# Substitutions in a nanobody designed against an archaeal VapC toxin

The starting design is a 115-residue nanobody facing a largely helical surface on a VapC family toxin from an archaeal type II toxin-antitoxin system. Every structure here, and every gain, loss or neutral effect, is a computational estimate rather than a measurement.

Target sequence: MRPRVFLDSNVFIYAFEDGDSNSRIIIDMLTAGEIEAVVSERVIREVMNYFRTVYGRDHSAFYRDYLLQSCAVVYSRDLRRTMASLRGAVKDKDLEQLAAARALSLRYLVSLDRHFEGFGEYITPRDFVGTLGLRPRQSDY

Starting nanobody: QVQLQESGGGLVQAGGSLRLSCAVSGISIDNLLMYWYRQAPGKQRELVAIILSPFFGIYADSAKGRFTISRDNTKNTVYLQMDNLKPEDTAVYYCNAARRRKAYWGQGTQVTVSS

In silico complex, binder last:
């Protein structure tokens, strides 16, 4: 049974930019079909904005296509009730990601953002690679 | 210090194939975002393919199903296999590498597809 996990935007960005990262291991597994990834609309926007800003508009379209083809997308309209129940407990920018993990009962929300440390779903890329029985890279990323 | 050297271009008849290579020195290709662009006469340079893992890439619509990007980390080289070439694929093809807003370009290799 393939693990199904929420992947935050920073996982994709580090995976694409750093070949030695634990995030690269995770994205390679996603690409190979060894894990299933869930992302929110916010994750897609953040990845697109990063690559558009740093590399140009052509790049953002390519990475959007990758995310849409490789991941299950949870839309904000389907998370309204869950986000409302979490409001005040987390920063507004983190609501969508945590709500997606909660609404789908995902065990793991993989992120480098320490704002999630107070939630049981939170796991770093390094620790997540370990849960897969693989040898993590020394880097936390 | 980082250098990109393209090879493999040339003249080919429609329906033919070519394999372009981009040899990289001075840095590991694992630390770079690697791309193929092309520029046809009188047109703007366009992104053709992005390499995401050794055998996985994302392609422009005009290249899907015909082109394959790949890399060989032991040779520090990125490839573009181009099959079923069409005259509209005629262009100078450029290898491009980027890291943290710094970009490196090869010299380009001419691909000419005759009817």
């Amino acid at each position: 049974m393939r693990p199904r996990v929420f992947l935050d935007s920073n996982v994709f960005i580090y995976a694409f930019e750093d070949g030695d990262s634990n995030s690269r291991i995770i994205i390679d597994m996603l690409t190979a079909g060894e894990i299933e990834a869930v992302v929110s609309e916010r994750v897609i926007r953040e990845v697109m904005n990063y690559f558009r800003t740093v590399y140009g508009r052509d790049h953002s379209a390519f990475y959007r296509d990758y995310l849409l083809q490789s991941c299950a997308v949870v839309y904000s309209r389907d998370l309204r009730r869950t986000m409302a129940s979490l409001r005040g407990a987390v920063k507004d920018k983190d609501l969508e990601q945590l709500a997606a993990a909660r609404a789908l009962s995902l065990r793991y929300l993989v992120s480098l953002d320490r704002h999630f440390e107070g939630f049981g779903e939170y796991i770093t890329p390094r620790d997540f690679v370990g849960t897969l029985g693989l040898r993590p890279r020394q880097s936390d990323y | 210090q980082v250098q990109l050297q393209e090879s493999g271009g040339g003249l080919v008849q429609a329906g033919g194939s070519l394999r372009l290579s981009c040899a990289v020195s001075g840095i590991s290709i694992d630390n770079l975002l690697m791309y193929w662009y092309r520029q046809a006469p009188g047109k703007q340079r366009e992104l053709v393919a992005i390499i995401l893992s050794p055998f996985f890439g994302i392609y422009a619509d005009s290249a899907k199903g015909r082109f394959t990007i790949s890399r060989d980390n032991t040779k520090n080289t990125v490839y573009l296999q181009m099959d079923n070439l069409k005259p509209e694929d005629t262009a100078v093809y450029y290898c491009n590498a980027a890291r943290r807003r710094k970009a490196y370009w090869g010299q380009g290799t001419q691909v000419t597809v005759s009817s």

Numbering is sequential along each chain, with no antibody scheme applied. The binder's CDR2 residues Ile50, Leu52, Phe56 and Ile58 cover a hydrophobic patch formed by target Phe16, Thr31, Phe62, Tyr63 and Tyr66. Binder Tyr35 and framework Tyr37 hydrogen-bond to target His59, which framework Leu47 also touches. In CDR1, Asp30 pairs its backbone with target Gly19, while CDR3 Ala98 rests against target Tyr55.

## Variant 1

Asn31 to Ser in CDR1 with Arg100 to Leu in CDR3 is predicted to bind better. Both original residues only graze the target. Ser31 hydrogen-bonds to target Asp20 and the Gly19 backbone, while Leu100 lies against target Asp18 and forms backbone hydrogen bonds with Glu17.

Binder Arg99 also gains salt bridges to target Asp18 and Asp20. Closer engagement of this acidic loop probably explains the gain, though neither substitution is isolated. This becomes the baseline.

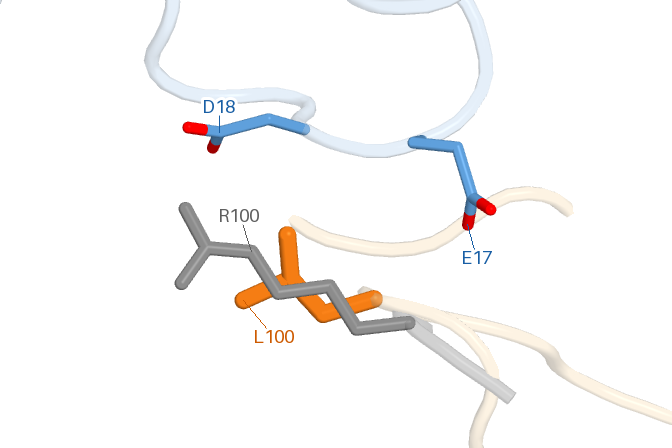
Arg100 to Leu beside target Glu17 and Asp18, with the old binder overlaid on the new pose, the old side chain gray, the new one orange and target residues blue. Only one of the repeated predictions is pictured each time, with dashes for its possible hydrogen bonds; the text goes by what most predictions agree on, which may be fewer bonds.

## Variant 2

Under Leu32 to Phe, Phe56 to Ile and Arg101 to Tyr, predicted binding is worse. Phe32 finds no lasting partner, and Ile56 keeps the contacts with target Thr31 and Tyr66. In CDR3, Tyr101 still touches target Val54 but loses arginine's hydrogen bonds to Glu17, Tyr50 and Tyr55. The pose moves, and binder Ser31 releases the acidic loop. These polar losses may be the cost, and the baseline stays.

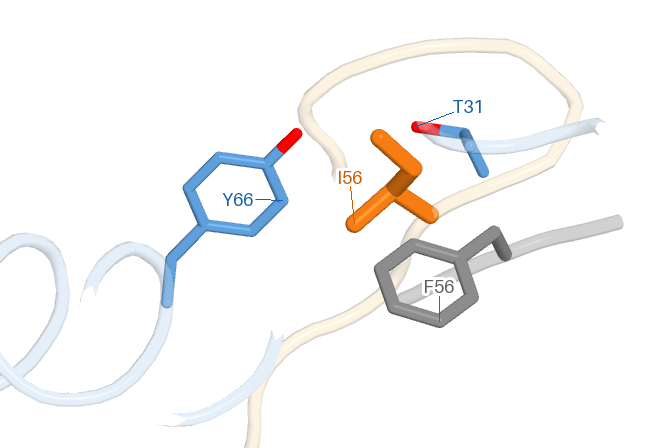
Phe56 to Ile beside target Thr31 and Tyr66.

## Variant 3

According to the model, Leu33 to Phe with Arg101 to Lys likely diminishes binding. The larger CDR1 side chain keeps target Phe16 and reaches Arg24, but binder Asp30 loses its backbone hydrogen bond to that arginine. Lys101 retains the charge and the bond to target Glu17, yet drops those to Tyr50 and Tyr55. Either substitution could be responsible, and neither is kept.

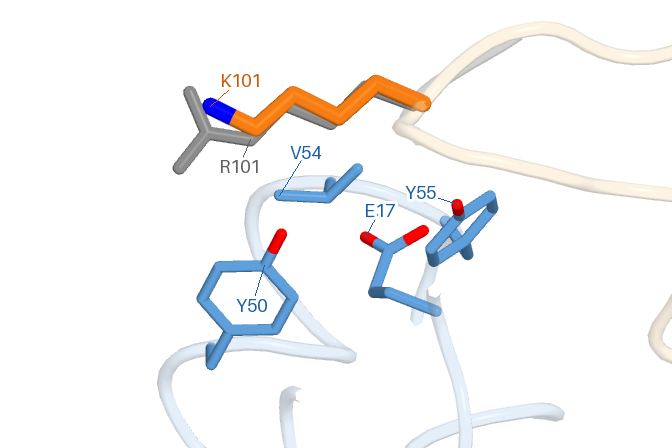
Arg101 to Lys among target Glu17, Tyr50, Val54 and Tyr55.

## Variant 4

If Leu32 to His, Phe56 to Val and Ile58 to Met are made, binding is expected to be better. His32 has no consistent contact. In CDR2, the smaller Val56 keeps target Thr31 but gives up Tyr66, while Met58 holds Phe62 and Tyr66 and extends to Asp65. Flexible methionine may suit this aromatic surface, although its share of the gain is unknown. All three enter the baseline.

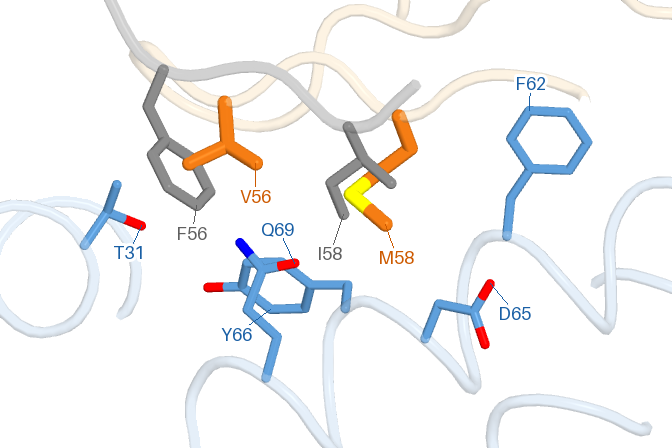
Ile58 to Met and Phe56 to Val near target Thr31, Phe62, Asp65, Tyr66 and Gln69.

## Variant 5

The interface after Tyr59 to Leu and Arg99 to Ser is predicted to be far less stable. Binder position 59, in CDR2, only brushes target Phe62 with either residue. Serine, short and uncharged, cannot replace Arg99's salt bridges to target Asp18 and Asp20, and binder Ser31 loses its hold on the same loop. Removing the positive charge is the likelier cause. The baseline stands.

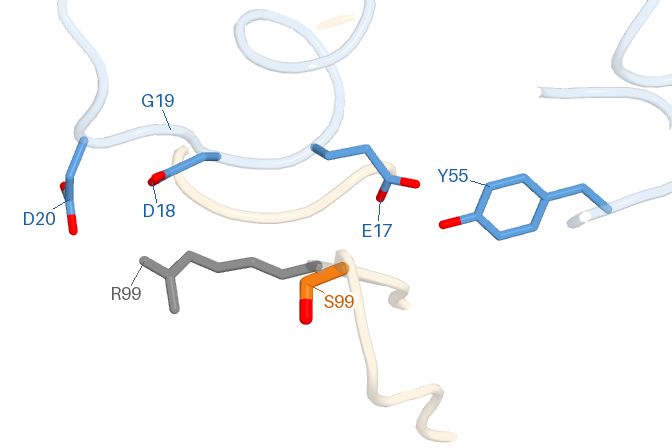
Arg99 to Ser near target Glu17, Asp18, Gly19, Asp20 and Tyr55.

## Variant 6

For Gly57 to Lys in CDR2, the computed call is better. Neither residue makes a lasting target contact. Elsewhere, binder Leu52 gains a backbone hydrogen bond to target Arg24 and Leu33 meets target Tyr63, while binder Tyr35 and Tyr37 lose hydrogen bonds. These mixed changes give no clear explanation. Lys57 is carried forward.

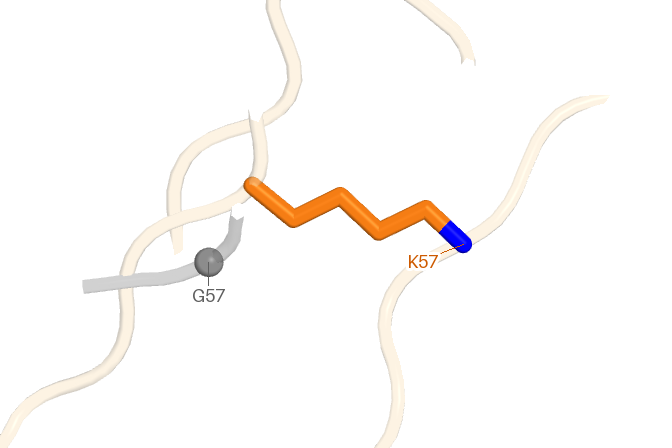
Gly57 to Lys, with no target residue close enough to draw.

## Variant 7

Under Asp30 to Ser, modelled binding is better. Both residues sit at the fringe of target Gly19 and Arg24, so contacts do not explain the gain. Removing a negative charge near the acidic loop is one possible reason. Ser30 joins the baseline.

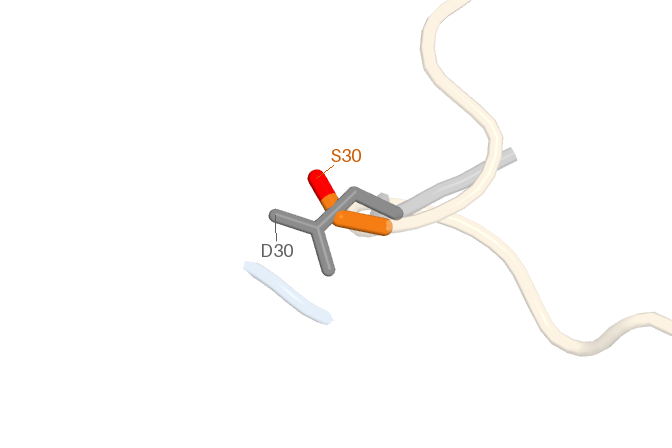
Asp30 to Ser, with no target residue near enough to show.

## Variant 8

From what the model says, His32 to Asp likely diminishes binding by a large margin. His32 only skims target Arg24, and aspartate finds no stable partner. However, binder Ser31 loses its hydrogen bond to target Asp20, and Arg99 loses its salt bridge to Asp18. An acid at this CDR1 position may unsettle the approach to the negatively charged loop. His32 stays.

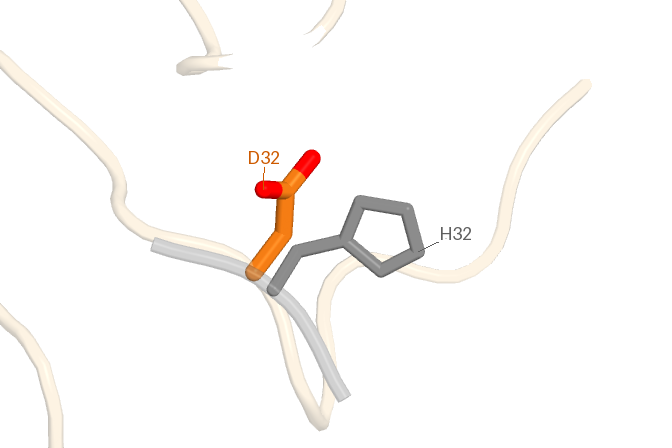
His32 to Asp, with no target residue within drawing range.

## Variant 9

If Phe55 to Ser is made in CDR2, predicted binding is comparable. The ring lies across target Asp28, Thr31 and Ala32, whereas serine hydrogen-bonds to Asp28. The polar contact may offset the lost packing. The baseline keeps Phe55.

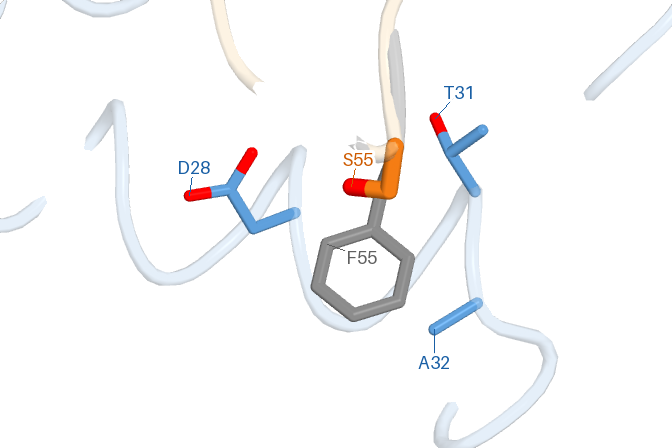
Phe55 to Ser beside target Asp28, Thr31 and Ala32.

## Variant 10

After Arg101 to Gly and Ala103 to Gln, the modelled interface is plausibly less stable. Glycine preserves the backbone hydrogen bonds to target Glu17 and Tyr55 but loses the side-chain contacts with Tyr50 and Val54. Gln103 reaches target Tyr55, which alanine does not, while binder Tyr37 and Leu47 lose contact with target Asp58. The new CDR3 contact apparently fails to compensate, and the pair is dropped.

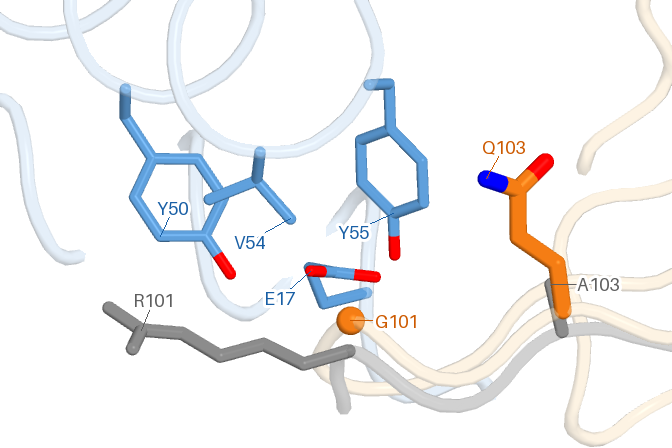
Arg101 to Gly and Ala103 to Gln near target Glu17, Tyr50, Val54 and Tyr55.

## Variant 11

For Leu33 to Gly with Arg101 to Gly, the predicted call is better. Position 33 gives up its packing against target Tyr63, and binder Tyr35 now hydrogen-bonds to that residue. Gly101 again keeps its backbone bonds, and framework Leu47 gains one to target Asp58.

Less bulk may let the binder settle closer. Because Gly101 also appears in variant 10, the accompanying substitution seems to decide the outcome. Both glycines enter the baseline.

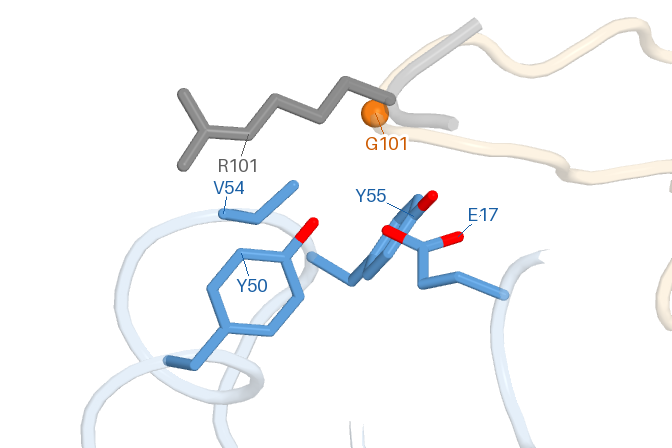
Arg101 to Gly among target Glu17, Tyr50, Val54 and Tyr55.

## Variant 12

Under Tyr35 to Lys and Gly101 to Tyr, computed binding is worse. Lys35 stays against target His59 and hydrogen-bonds to it, but loses the bond to Tyr63. Tyr101 forfeits the backbone bonds to target Glu17 and Tyr55, as in variant 2. Its ring may fit poorly here, though it is never tested alone. The baseline is unchanged.

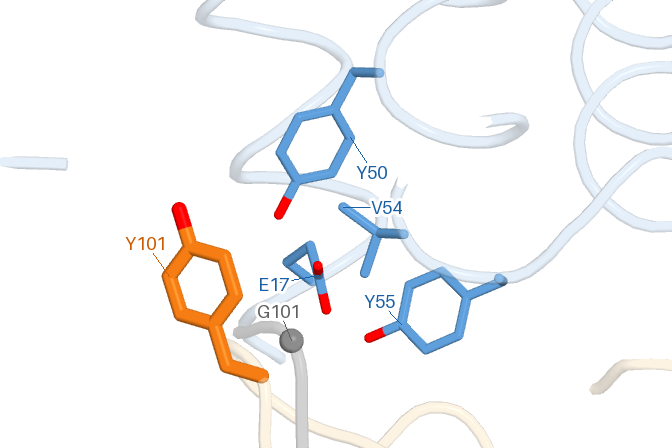
Gly101 to Tyr near target Glu17, Tyr50, Val54 and Tyr55.

## Variant 13

The model suggests that Ser31 to Glu likely has no effect on binding. Glutamate keeps the backbone pairing with target Gly19 and lies against Asp20, replacing a hydrogen bond with a like-charge approach. The backbone contact may matter more than the side chain. Ser31 is retained.

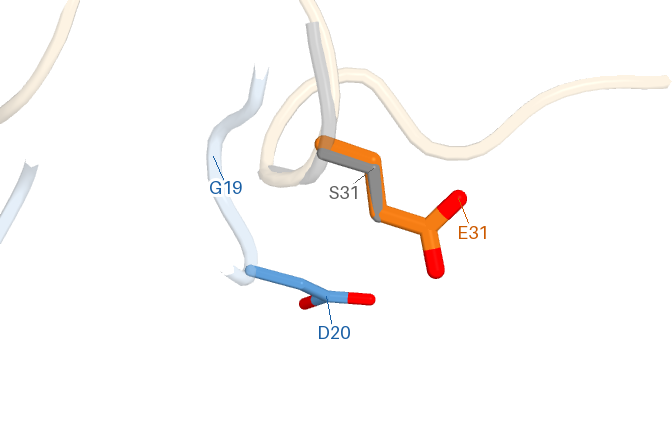
Ser31 to Glu beside target Gly19 and Asp20.

## Variant 14

If Ser31 to Ala is made, binding is expected to be comparable. Without the hydroxyl, the hydrogen bond to target Asp20 disappears, but the Gly19 backbone pairing survives. The side-chain bond therefore seems dispensable. The baseline keeps serine.

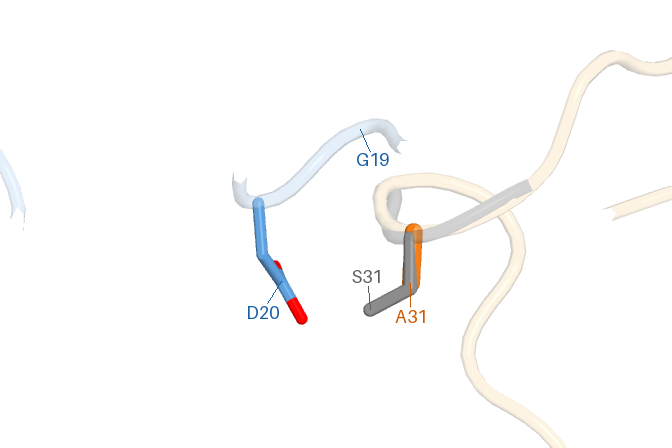
Ser31 to Ala beside target Gly19 and Asp20.

## Variant 15

The interface after Tyr35 to Phe and Tyr59 to Phe is predicted to be about as stable as before. Phe35 still rests against target His59 but cannot hydrogen-bond to Tyr63. Binder position 59 remains marginal to target Phe62. Neither hydroxyl appears essential, and neither substitution is adopted.

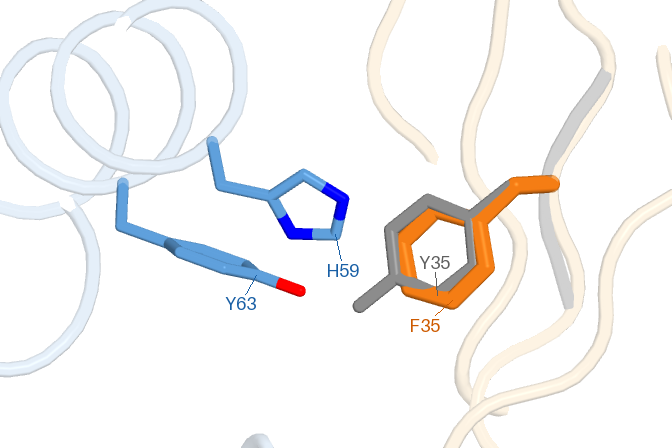
Tyr35 to Phe beside target His59 and Tyr63.

## Variant 16

For Ser30 to Gly, the computed call is no difference. Both residues only brush target Gly19 and Arg24. This fits the idea that variant 7 benefits from losing aspartate more than from gaining serine. Ser30 stays.

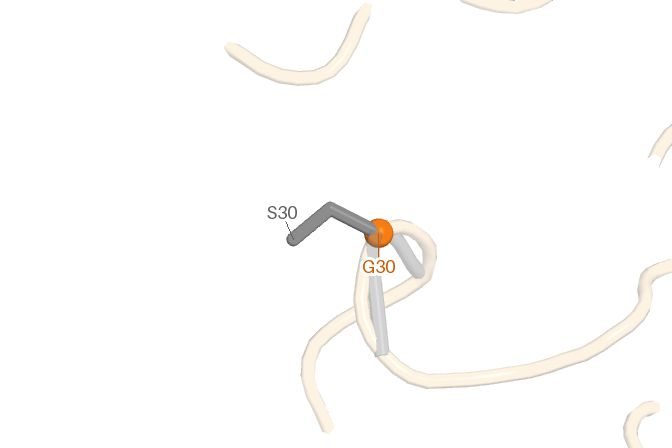
Ser30 to Gly, with no target residue close enough to appear.

## Variant 17

Under Tyr35 to Phe alone, predicted binding is essentially unaffected. The ring keeps its contact with target His59, and the lost hydrogen bond to Tyr63 has no evident cost, in agreement with variant 15. The baseline retains Tyr35.

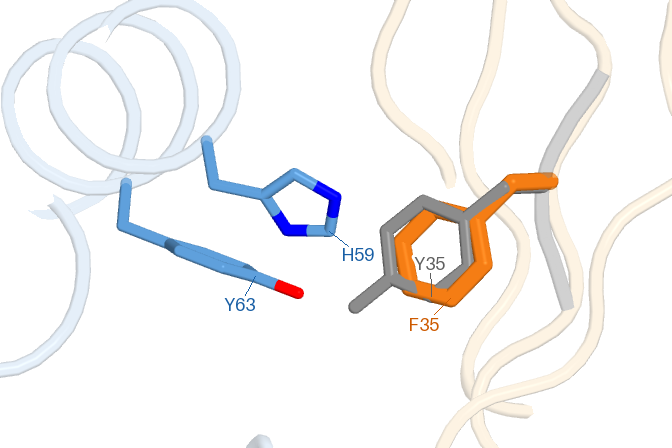
Tyr35 to Phe next to target His59 and Tyr63.

## The final design

The best design overall is variant 11, predicted to bind far better than the start, with a confidently modelled interface. It carries Ser30, Ser31, His32, Gly33, Val56, Lys57, Met58, Leu100 and Gly101.

Final nanobody: QVQLQESGGGLVQAGGSLRLSCAVSGISISSHGMYWYRQAPGKQRELVAIILSPFVKMYADSAKGRFTISRDNTKNTVYLQMDNLKPEDTAVYYCNAARLGKAYWGQGTQVTVSS

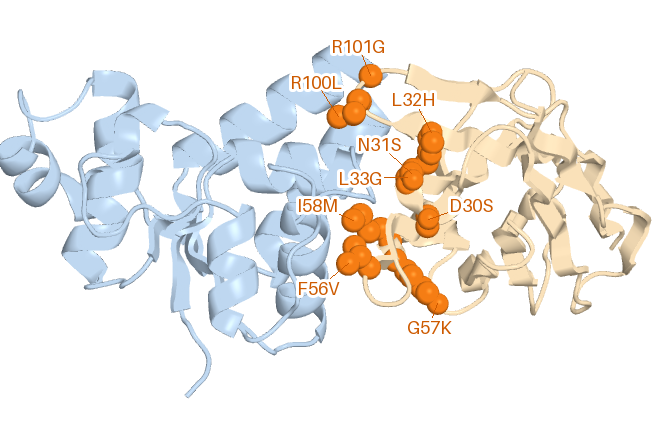
The whole final complex, with the target pale blue, the binder pale orange and side chains that differ from the start shown as orange spheres.

## What the target wants

The predictions favor hydrophobic side chains at binder positions 47, 50, 52, 56 and 58, covering target Phe16, Ile27, Thr31, Phe62, Tyr63 and Tyr66. Target His59 is met by binder Tyr37 and an aromatic ring at 35, either tyrosine or phenylalanine. Binder position 55 accepts phenylalanine or serine.

At the target's acidic stretch from Glu17 to Asp20, the predictions favor arginine at binder position 99 and backbone hydrogen bonds from positions 31, 100 and 101. Serine, alanine and glutamate all serve at 31. Leu100 and the glycines at 33 and 101 are favored, though only tested in combinations, and Lys57 helps for unclear reasons.

The predictions argue against aspartate at binder position 30 and especially at 32. With less certainty, since other substitutions accompany them, they also disfavor losing Arg99, placing tyrosine at 101 and enlarging position 33.